The surface this antibody Fv covers is mostly loop, with a few strand residues alongside, and it mixes aromatic rings, charged side chains and a proline-rich stretch. It belongs to a DUF1653 domain-containing protein from Gammaproteobacteria. Every structure and binding effect described here is computed, not measured.

The target sequence: MAIKTGFYRHYKGPFYQVLALAHHSETNEELVLYRALYGDFGLWVRPLDMFVSNVEVAGELVPRFSFVSEQAPAELPELPQLPF

The starting Fv: VH: EVQLVESGGGLVQPGGSLRLSCAASGFTFSDFKMNWVRQAPGKGLEWVGEIFKKLLNSTTHYAESVKGRFTISRDDSKNSLYLQMNSLKTEDTAVYYCARLLDRPSPSMSEDENKDPWGQGTTVTVSS VL: DIVMTQTPLSLSVTPGQPASISCKSSQSLDFDDAETSLNWVLQKPGQSPQRLIYEVSNRDSGVPDRFSGSGSGTDFTLKISRVEAEDVGVYYCMQNLMGTTFGQGTKLEIK

Predicted starting complex, target first:
């Protein structure tokens, strides 16, 4: 599997939940379906290559999103139920 | 015109209970997360909690200062938001506002949707 | 909880002079590659709060261009280039990344 489902942290600090890998119906591009674990808890997609890419922070390459755990981190509030 | 109108404030003894209501109009209430915010006399704004829209199972989050004592609920058929306050303390004395606060406001949203309307507030006094 | 700390807590300004309010958060308010959850709210005397600026620097409809917001991460600033009598009130910074929290407020008065 190209990406592990579960809880991730963006390099700027916020948490996300990767739910699935999907394909764009017209281009076959692989898209990561993920949920923001803040604000409105919105659902987002991002190309797999962008999701797993590195970013430069203070001259050092770090992952854009880092896997944290399969279970919700304790510091998160009660997560809203997914609409599916 | 978007309107939020709070009611149900009053005088209550410490340890007592009170239920506040907020009547909403001028927008599709069920599409929005709603908030309670309070302001103690002469003090700043303090968030009390939020309730998400029905699509998100009306999930609630609370400030630590009220968790376990206050319960937020909504009735989308009546366009109404509620705050049940139990085990009231003198520290809970405040004007209570209901508010529709956007998490992700954007210039691309319509002007009517890109607003954070607040009610006029209702006063709760907790004293012996 | 994300703690929002404003300075100063009180500001007395001669009309026509600039004013500046600082807001610091206990955690970064950046939440994706480009967006930041920082807003400014004004409460005029005897009125309910009203949003003034959203997402750091976007003025709400009807807000004069003498108001400007800036900052990123944990450090934010609201500036008024020329204070007018109608600007009196209490200014709050507000985050809504994790729940919602307000700064302590900065009371702006005319000298």
């Amino acid at each position: 599997m190209a990406i592990k489902t579960g809880f991730y942290r963006h390099y700027k600090g916020p948490f996300y939940q990767v739910l699935a890998l999907a394909h764009h119906s017209e281009t076959n591009e692989e898209l990561v379906l993920y949920r923001a674990l803040y604000g409105d808890f919105g659902l987002w997609v991002r190309p797999l290559d962008m999701f797993v890419s590195n970013v430069e922070v203070a001259g050092e390459l770090v992952p854009r999103f880092s896997f944290v755990s399969e279970q919700a981190p304790a510091e998160l509030p009660e997560l809203p139920q997914l609409p599916f | 015109e978007v309107q939020l109108v709070e009611s149900g404030g009053g005088l209550v003894q410490p340890g007592g209970s009170l239920r506040l209501s907020c009547a909403a109009s001028g927008f599709t209430f069920s599409d929005f997360k709603m908030n309670w915010v309070r302001q103690a006399p002469g003090k700043g704004l303090e968030w009390v909690g939020e309730i998400f829209k029905k699509l998100l199972n009306s999930t609630t989050h609370y400030a630590e200062s009220v968790k376990g004592r206050f319960t937020i609920s909504r009735d989308d058929s009546k366009n109404s938001l509620y705050l049940q306050m139990n085990s009231l303390k003198t520290e809970d004395t405040a004007v209570y506002y209901c508010a529709r606060l956007l998490d992700r406001p954007s210039p691309s949203m319509s002007e009517d949707e890109n607003k954070d309307p607040w009610g006029q507030g209702t006063t709760v006094t907790v004293s012996s | 909880d994300i703690v929002m700390t404003q300075t100063p807590l009180s500001l007395s300004v001669t009309p026509g002079q600039p004013a500046s309010i600082s807001c610091k958060s206990s955690q970064s308010l950046d939440f994706d590659d480009a967006e930041t959850s920082l807003n400014w709210v004004l409460q005029k005397p005897g009125q309910s709060p009203q949003r003034l600026i959203y997402e750091v620097s976007n003025r709400d409809s009807g807000v004069p261009d003498r108001f400007s917001g800036s900052g990123s991460g944990t450090d934010f600033t609201l500036k008024i280039s020329r204070v007018e009598a109608e600007d009196v009130g209490v200014y709050y910074c507000m985050q809504n990344l994790m729940g919602t929290t307000f700064g302590q407020g900065t009371k702006l008065e005319i000298k």

HC and LC mark the binder's heavy and light chains, each numbered sequentially rather than by an antibody scheme. Each mutant is made from, and compared with, the best design so far, called the reference.

## HC Lys33Leu

HC Lys33 sits in CDR-H1, with unknown contacts because the starting Fv cannot be placed reliably on the target. Does leucine enhance predicted binding? No, it reduces it. The mutant's placement is also uncertain, so no contact explains the loss.

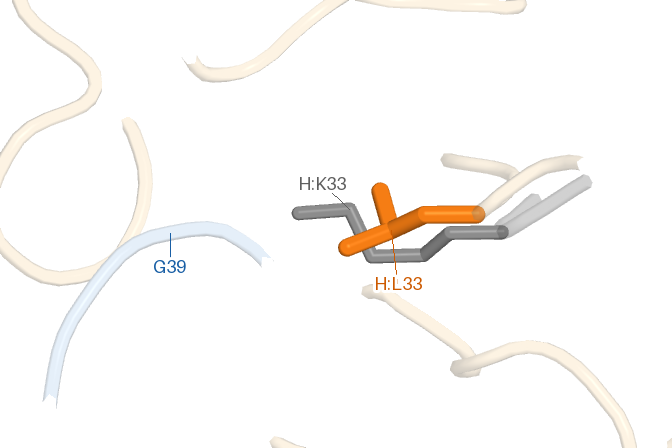
HC Lys33Leu, with the old side chain in gray, the new one in orange and target Gly39 in blue. Dashes in these pictures mark polar contacts in a single prediction; a bond that most other predictions lack is treated as absent in the text.

## HC Arg104Phe

The partners of HC Arg104, in CDR-H3, are likewise unknown. Will phenylalanine let the Fv engage more strongly? No, about as strongly, by prediction. The ring rests against target Asp40 to no clear benefit, and the start remains the reference.

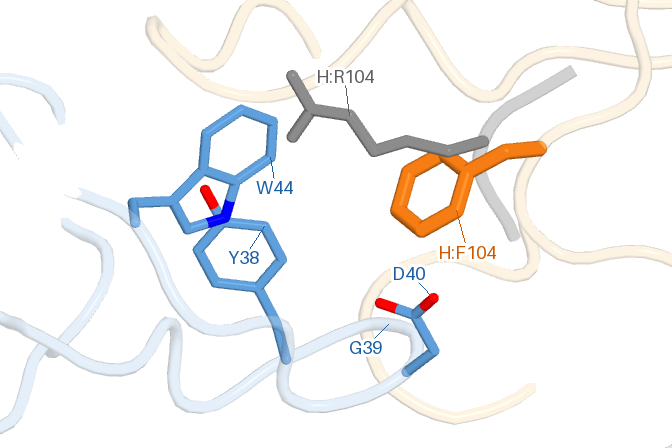
HC Arg104Phe beside target Tyr38, Gly39, Asp40 and Trp44.

## LC Phe31Pro

LC Phe31, in CDR-L1, has no dependable contacts to read either. Does proline improve affinity? No, predicted affinity drops. Proline removes the aromatic ring and constrains the backbone, but without a settled placement either explanation is a guess.

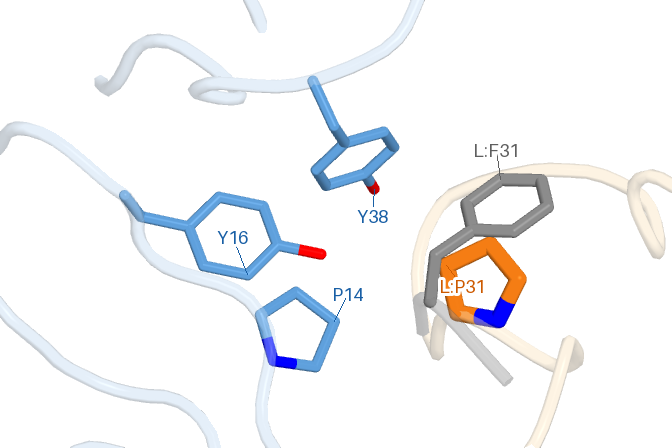
LC Phe31Pro with target Pro14, Tyr16 and Tyr38.

## LC Met98Tyr

What LC Met98 touches from CDR-L3 is also unclear. Does tyrosine enhance binding? Yes, predicted binding improves, and this mutant becomes the reference. The complex now has a credible arrangement, with the new ring against target Tyr38. That aromatic pairing may anchor the loop better than flexible methionine can.

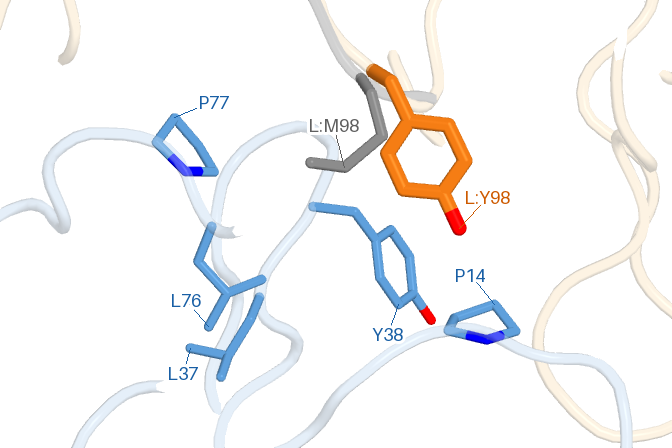
LC Met98Tyr among target Pro14, Leu37, Tyr38, Leu76 and Pro77.

## HC Phe52Gly

In CDR-H2, HC Phe52 lies against target Asp40, Phe41 and Pro80. Will glycine let the binder engage more strongly? No, less strongly in the model. Glycine makes no lasting contact, and HC Lys33 loses its hydrogen bond to the backbone of target Gly39. A new bond from HC Asn57 to the backbone of target Gln81 apparently cannot replace a ring that spans two target loops.

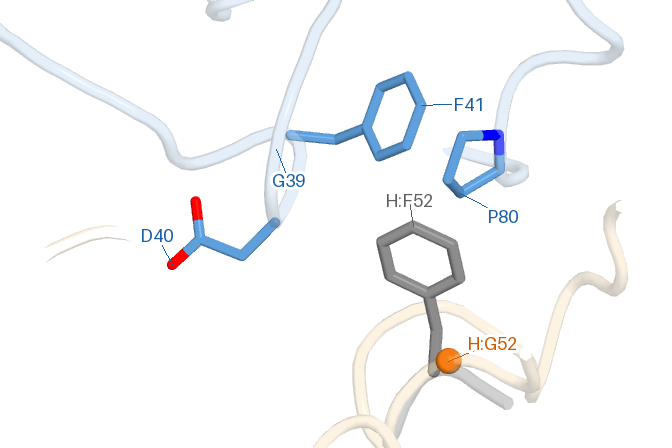
HC Phe52Gly with target Gly39, Asp40, Phe41 and Pro80.

## HC Asp103Asn

HC Asp103, in CDR-H3, touches target Gly39 and Asp40 and hydrogen-bonds to the latter's backbone, leaving two negative charges close together. Does asparagine improve affinity? No, computed affinity is steady. Asparagine still touches Gly39, and its own backbone bonds to Asp40. Removing the repulsion seems insufficient by itself.

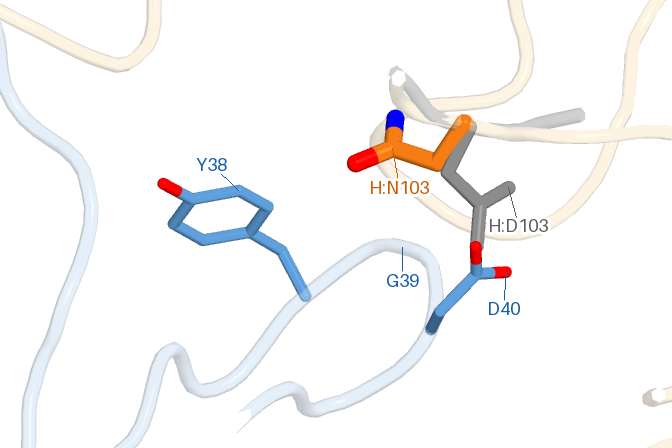
HC Asp103Asn next to target Tyr38, Gly39 and Asp40.

## LC Asp33Glu

From CDR-L1, LC Asp33 forms salt bridges with target Arg46 and Arg64, hydrogen-bonds to His10 and bonds through its backbone to Lys12. Does glutamate enhance binding? No, predicted binding is essentially unaltered. Those bonds all survive, and the longer side chain leans on Arg46 as well as Arg64, while LC Asp30 loses its packing with Lys12. Either acid appears to suit this basic patch, and aspartate stays.

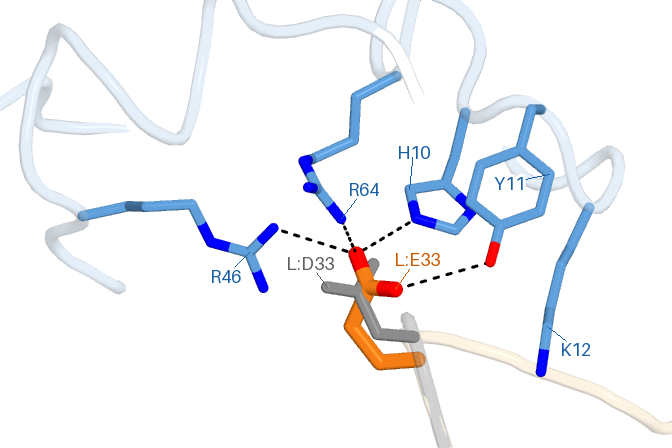
LC Asp33Glu facing target His10, Lys12, Arg46 and Arg64.

## LC Phe31Tyr

In the current reference, LC Phe31 rests on target Tyr38. Will tyrosine let the Fv engage more strongly? Yes, more strongly by prediction, so the mutation is kept. The ring still meets Tyr38, while HC Asp103 loses its bond to the target Asp40 backbone and LC Asp33 its packing against target Arg64. These contacts do not explain the gain.

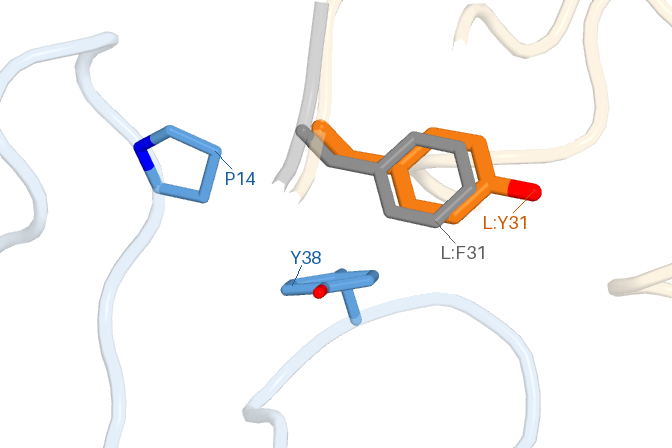
LC Phe31Tyr beside target Pro14 and Tyr38.

## HC Leu56Ser

HC Leu56, in CDR-H2, sits against target Pro80. Does serine improve affinity? No, modelled affinity holds steady, and leucine stays. A hydrogen bond between the backbones of the serine and target Gln81 replaces the Pro80 contact, and HC Arg104 loses a bond to target Tyr38. The gains and losses may roughly cancel.

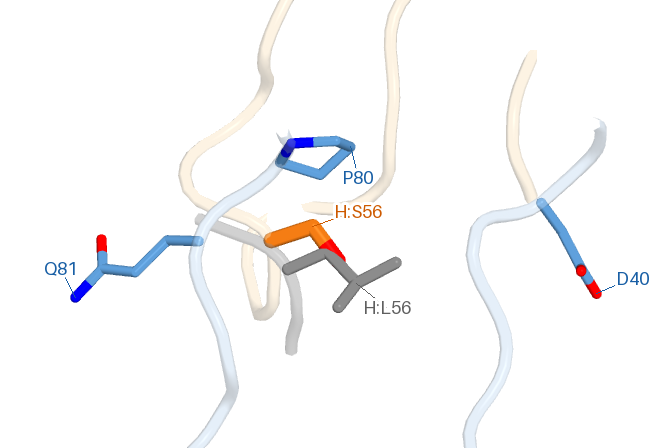
HC Leu56Ser with target Asp40, Pro80 and Gln81.

## HC Asp103Phe

HC Asp103 still touches target Gly39 and the like-charged Asp40. Does phenylalanine enhance binding? Yes, it enhances predicted binding and joins the reference. The ring contacts both residues and reaches target Tyr38, although HC Arg104 gives up its hydrogen bond there. Since neutral asparagine made little difference, the broader packing probably matters more than losing the charge.

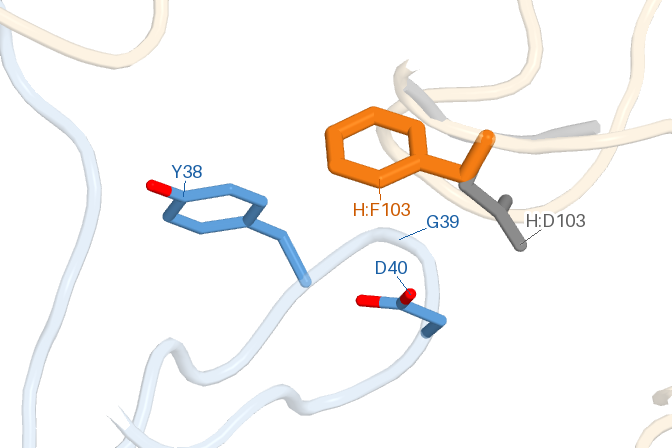
HC Asp103Phe alongside target Tyr38, Gly39 and Asp40.

## LC Asp30Val

LC Asp30, in CDR-L1, only grazes target Lys12 and Pro14. Will valine let the binder engage more strongly? No, it is expected to engage less strongly. Valine settles against Lys12, but the LC Asp32 backbone loses its bond to that lysine, and HC Thr59 parts from target Glu78. A branched, nonpolar residue may unsettle a loop facing positive charge.

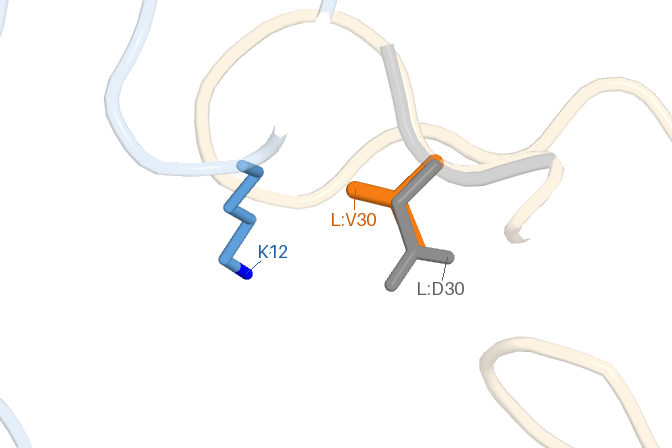
LC Asp30Val near target Lys12.

## LC Tyr31Arg

LC Tyr31 lies on target Tyr38, and its backbone now hydrogen-bonds to target Tyr16 and Tyr38. Does arginine improve affinity? No, predicted affinity drops sharply. Arginine keeps the Tyr38 contact but neither bond. LC Asp32 picks up target His10 and Tyr16, yet it and LC Asp33 lose their backbone bonds to Lys12, and Asp33 its bond to His10. A positive charge near the basic patch likely disrupts the loop's fit.

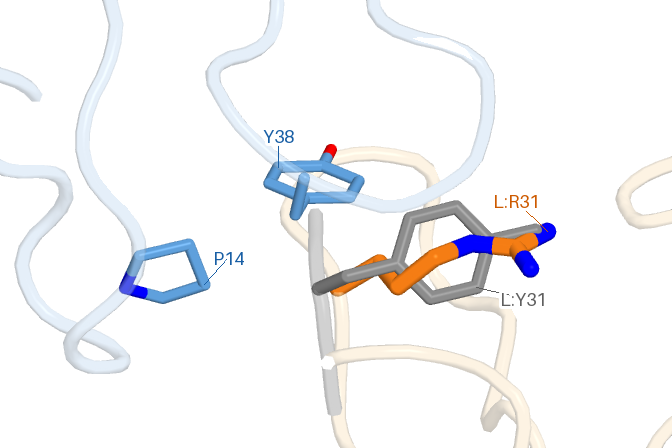
LC Tyr31Arg with target Pro14 and Tyr38.

## LC Asp33Gly

LC Asp33 holds target His10 and Lys12 by hydrogen bonds, and Arg46 and Arg64 by salt bridges. Does glycine enhance binding? No, it greatly reduces predicted binding. Only the backbone bond to Lys12 remains, while LC Asp32 loses its own bond to Lys12 and HC Thr59 leaves target Glu78. Given that glutamate is tolerated, the carboxylate looks like the essential feature.

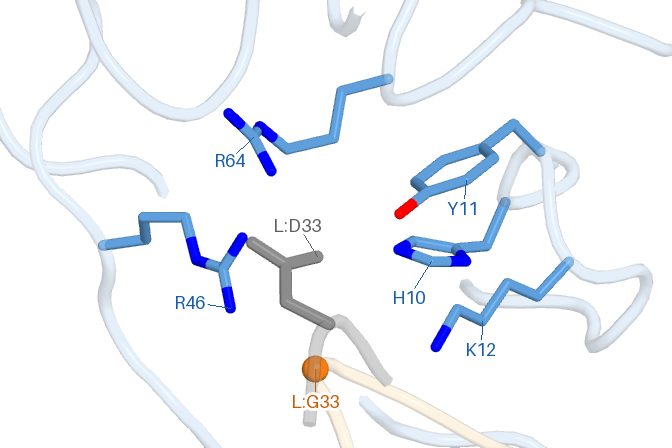
LC Asp33Gly facing target His10, Lys12, Arg46 and Arg64.

## LC Tyr98Trp

LC Tyr98 leans on target Tyr38. Will tryptophan let the Fv engage more strongly? No, less strongly, according to the prediction. The larger ring keeps Tyr38 and adds target Pro14, so the contacts offer no obvious reason. Perhaps its bulk fits less comfortably.

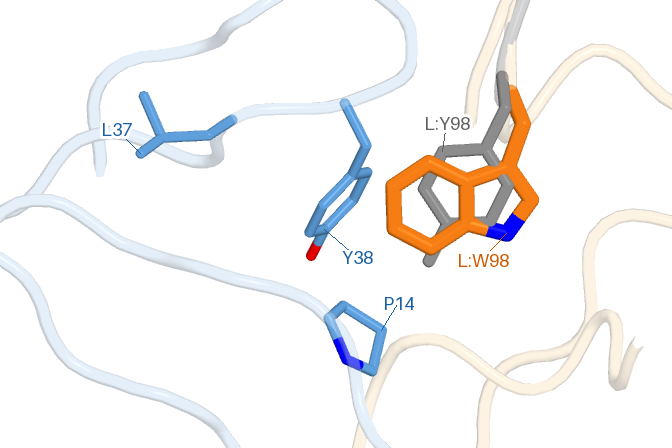
LC Tyr98Trp beside target Pro14, Leu37 and Tyr38.

## HC Asn57Gly

HC Asn57, in CDR-H2, rests against target Gln81. Does glycine improve affinity? Yes, computed affinity improves, and the mutation is kept. Glycine hardly reaches Gln81, but neighboring HC Leu56 gains a backbone-to-backbone hydrogen bond with it and a contact with target Pro83. Glycine's flexibility may let the loop lie closer to this stretch.

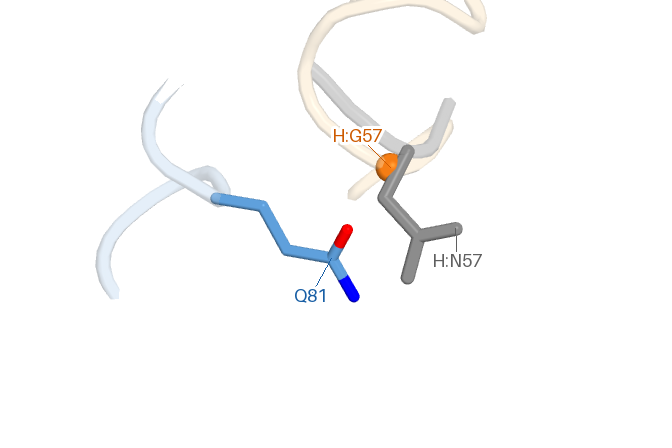
HC Asn57Gly next to target Gln81.

## The resulting Fv

The best design overall combines HC Asn57Gly/Asp103Phe with LC Phe31Tyr/Met98Tyr. It is predicted to bind far better than the start, with a confidently modelled interface.

Its sequence: VH: EVQLVESGGGLVQPGGSLRLSCAASGFTFSDFKMNWVRQAPGKGLEWVGEIFKKLLGSTTHYAESVKGRFTISRDDSKNSLYLQMNSLKTEDTAVYYCARLLFRPSPSMSEDENKDPWGQGTTVTVSS VL: DIVMTQTPLSLSVTPGQPASISCKSSQSLDYDDAETSLNWVLQKPGQSPQRLIYEVSNRDSGVPDRFSGSGSGTDFTLKISRVEAEDVGVYYCMQNLYGTTFGQGTKLEIK

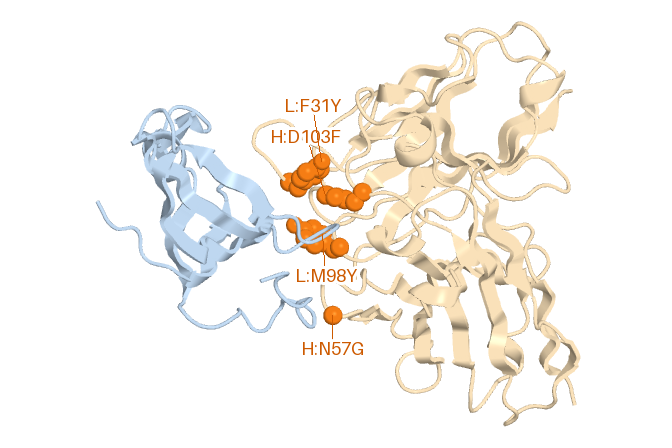
The whole final complex, with the target in pale blue, the binder in pale orange and the side chains that differ from the start as orange spheres.

## What this target wants

The predictions favor aromatic rings around target Tyr38: tyrosine at LC 31 and LC 98, and phenylalanine at HC 103. They also favor keeping HC Phe52 across target Asp40, Phe41 and Pro80, and HC Lys33, which bonds to the Gly39 backbone.

The basic patch around target Arg46 and Arg64 calls for an acid at LC 33, either aspartate or glutamate. Along target Pro80 to Pro83, the models prefer glycine at HC 57 and accept leucine or serine at HC 56.

The largest predicted penalties come from arginine at LC 31 and from stripping the side chain at LC 33. Proline at LC 31, valine at LC 30, tryptophan at LC 98, leucine at HC 33 and glycine at HC 52 are also disfavored. An added contact does not guarantee better predicted binding, so judge each side chain by its effect on its neighbors as well.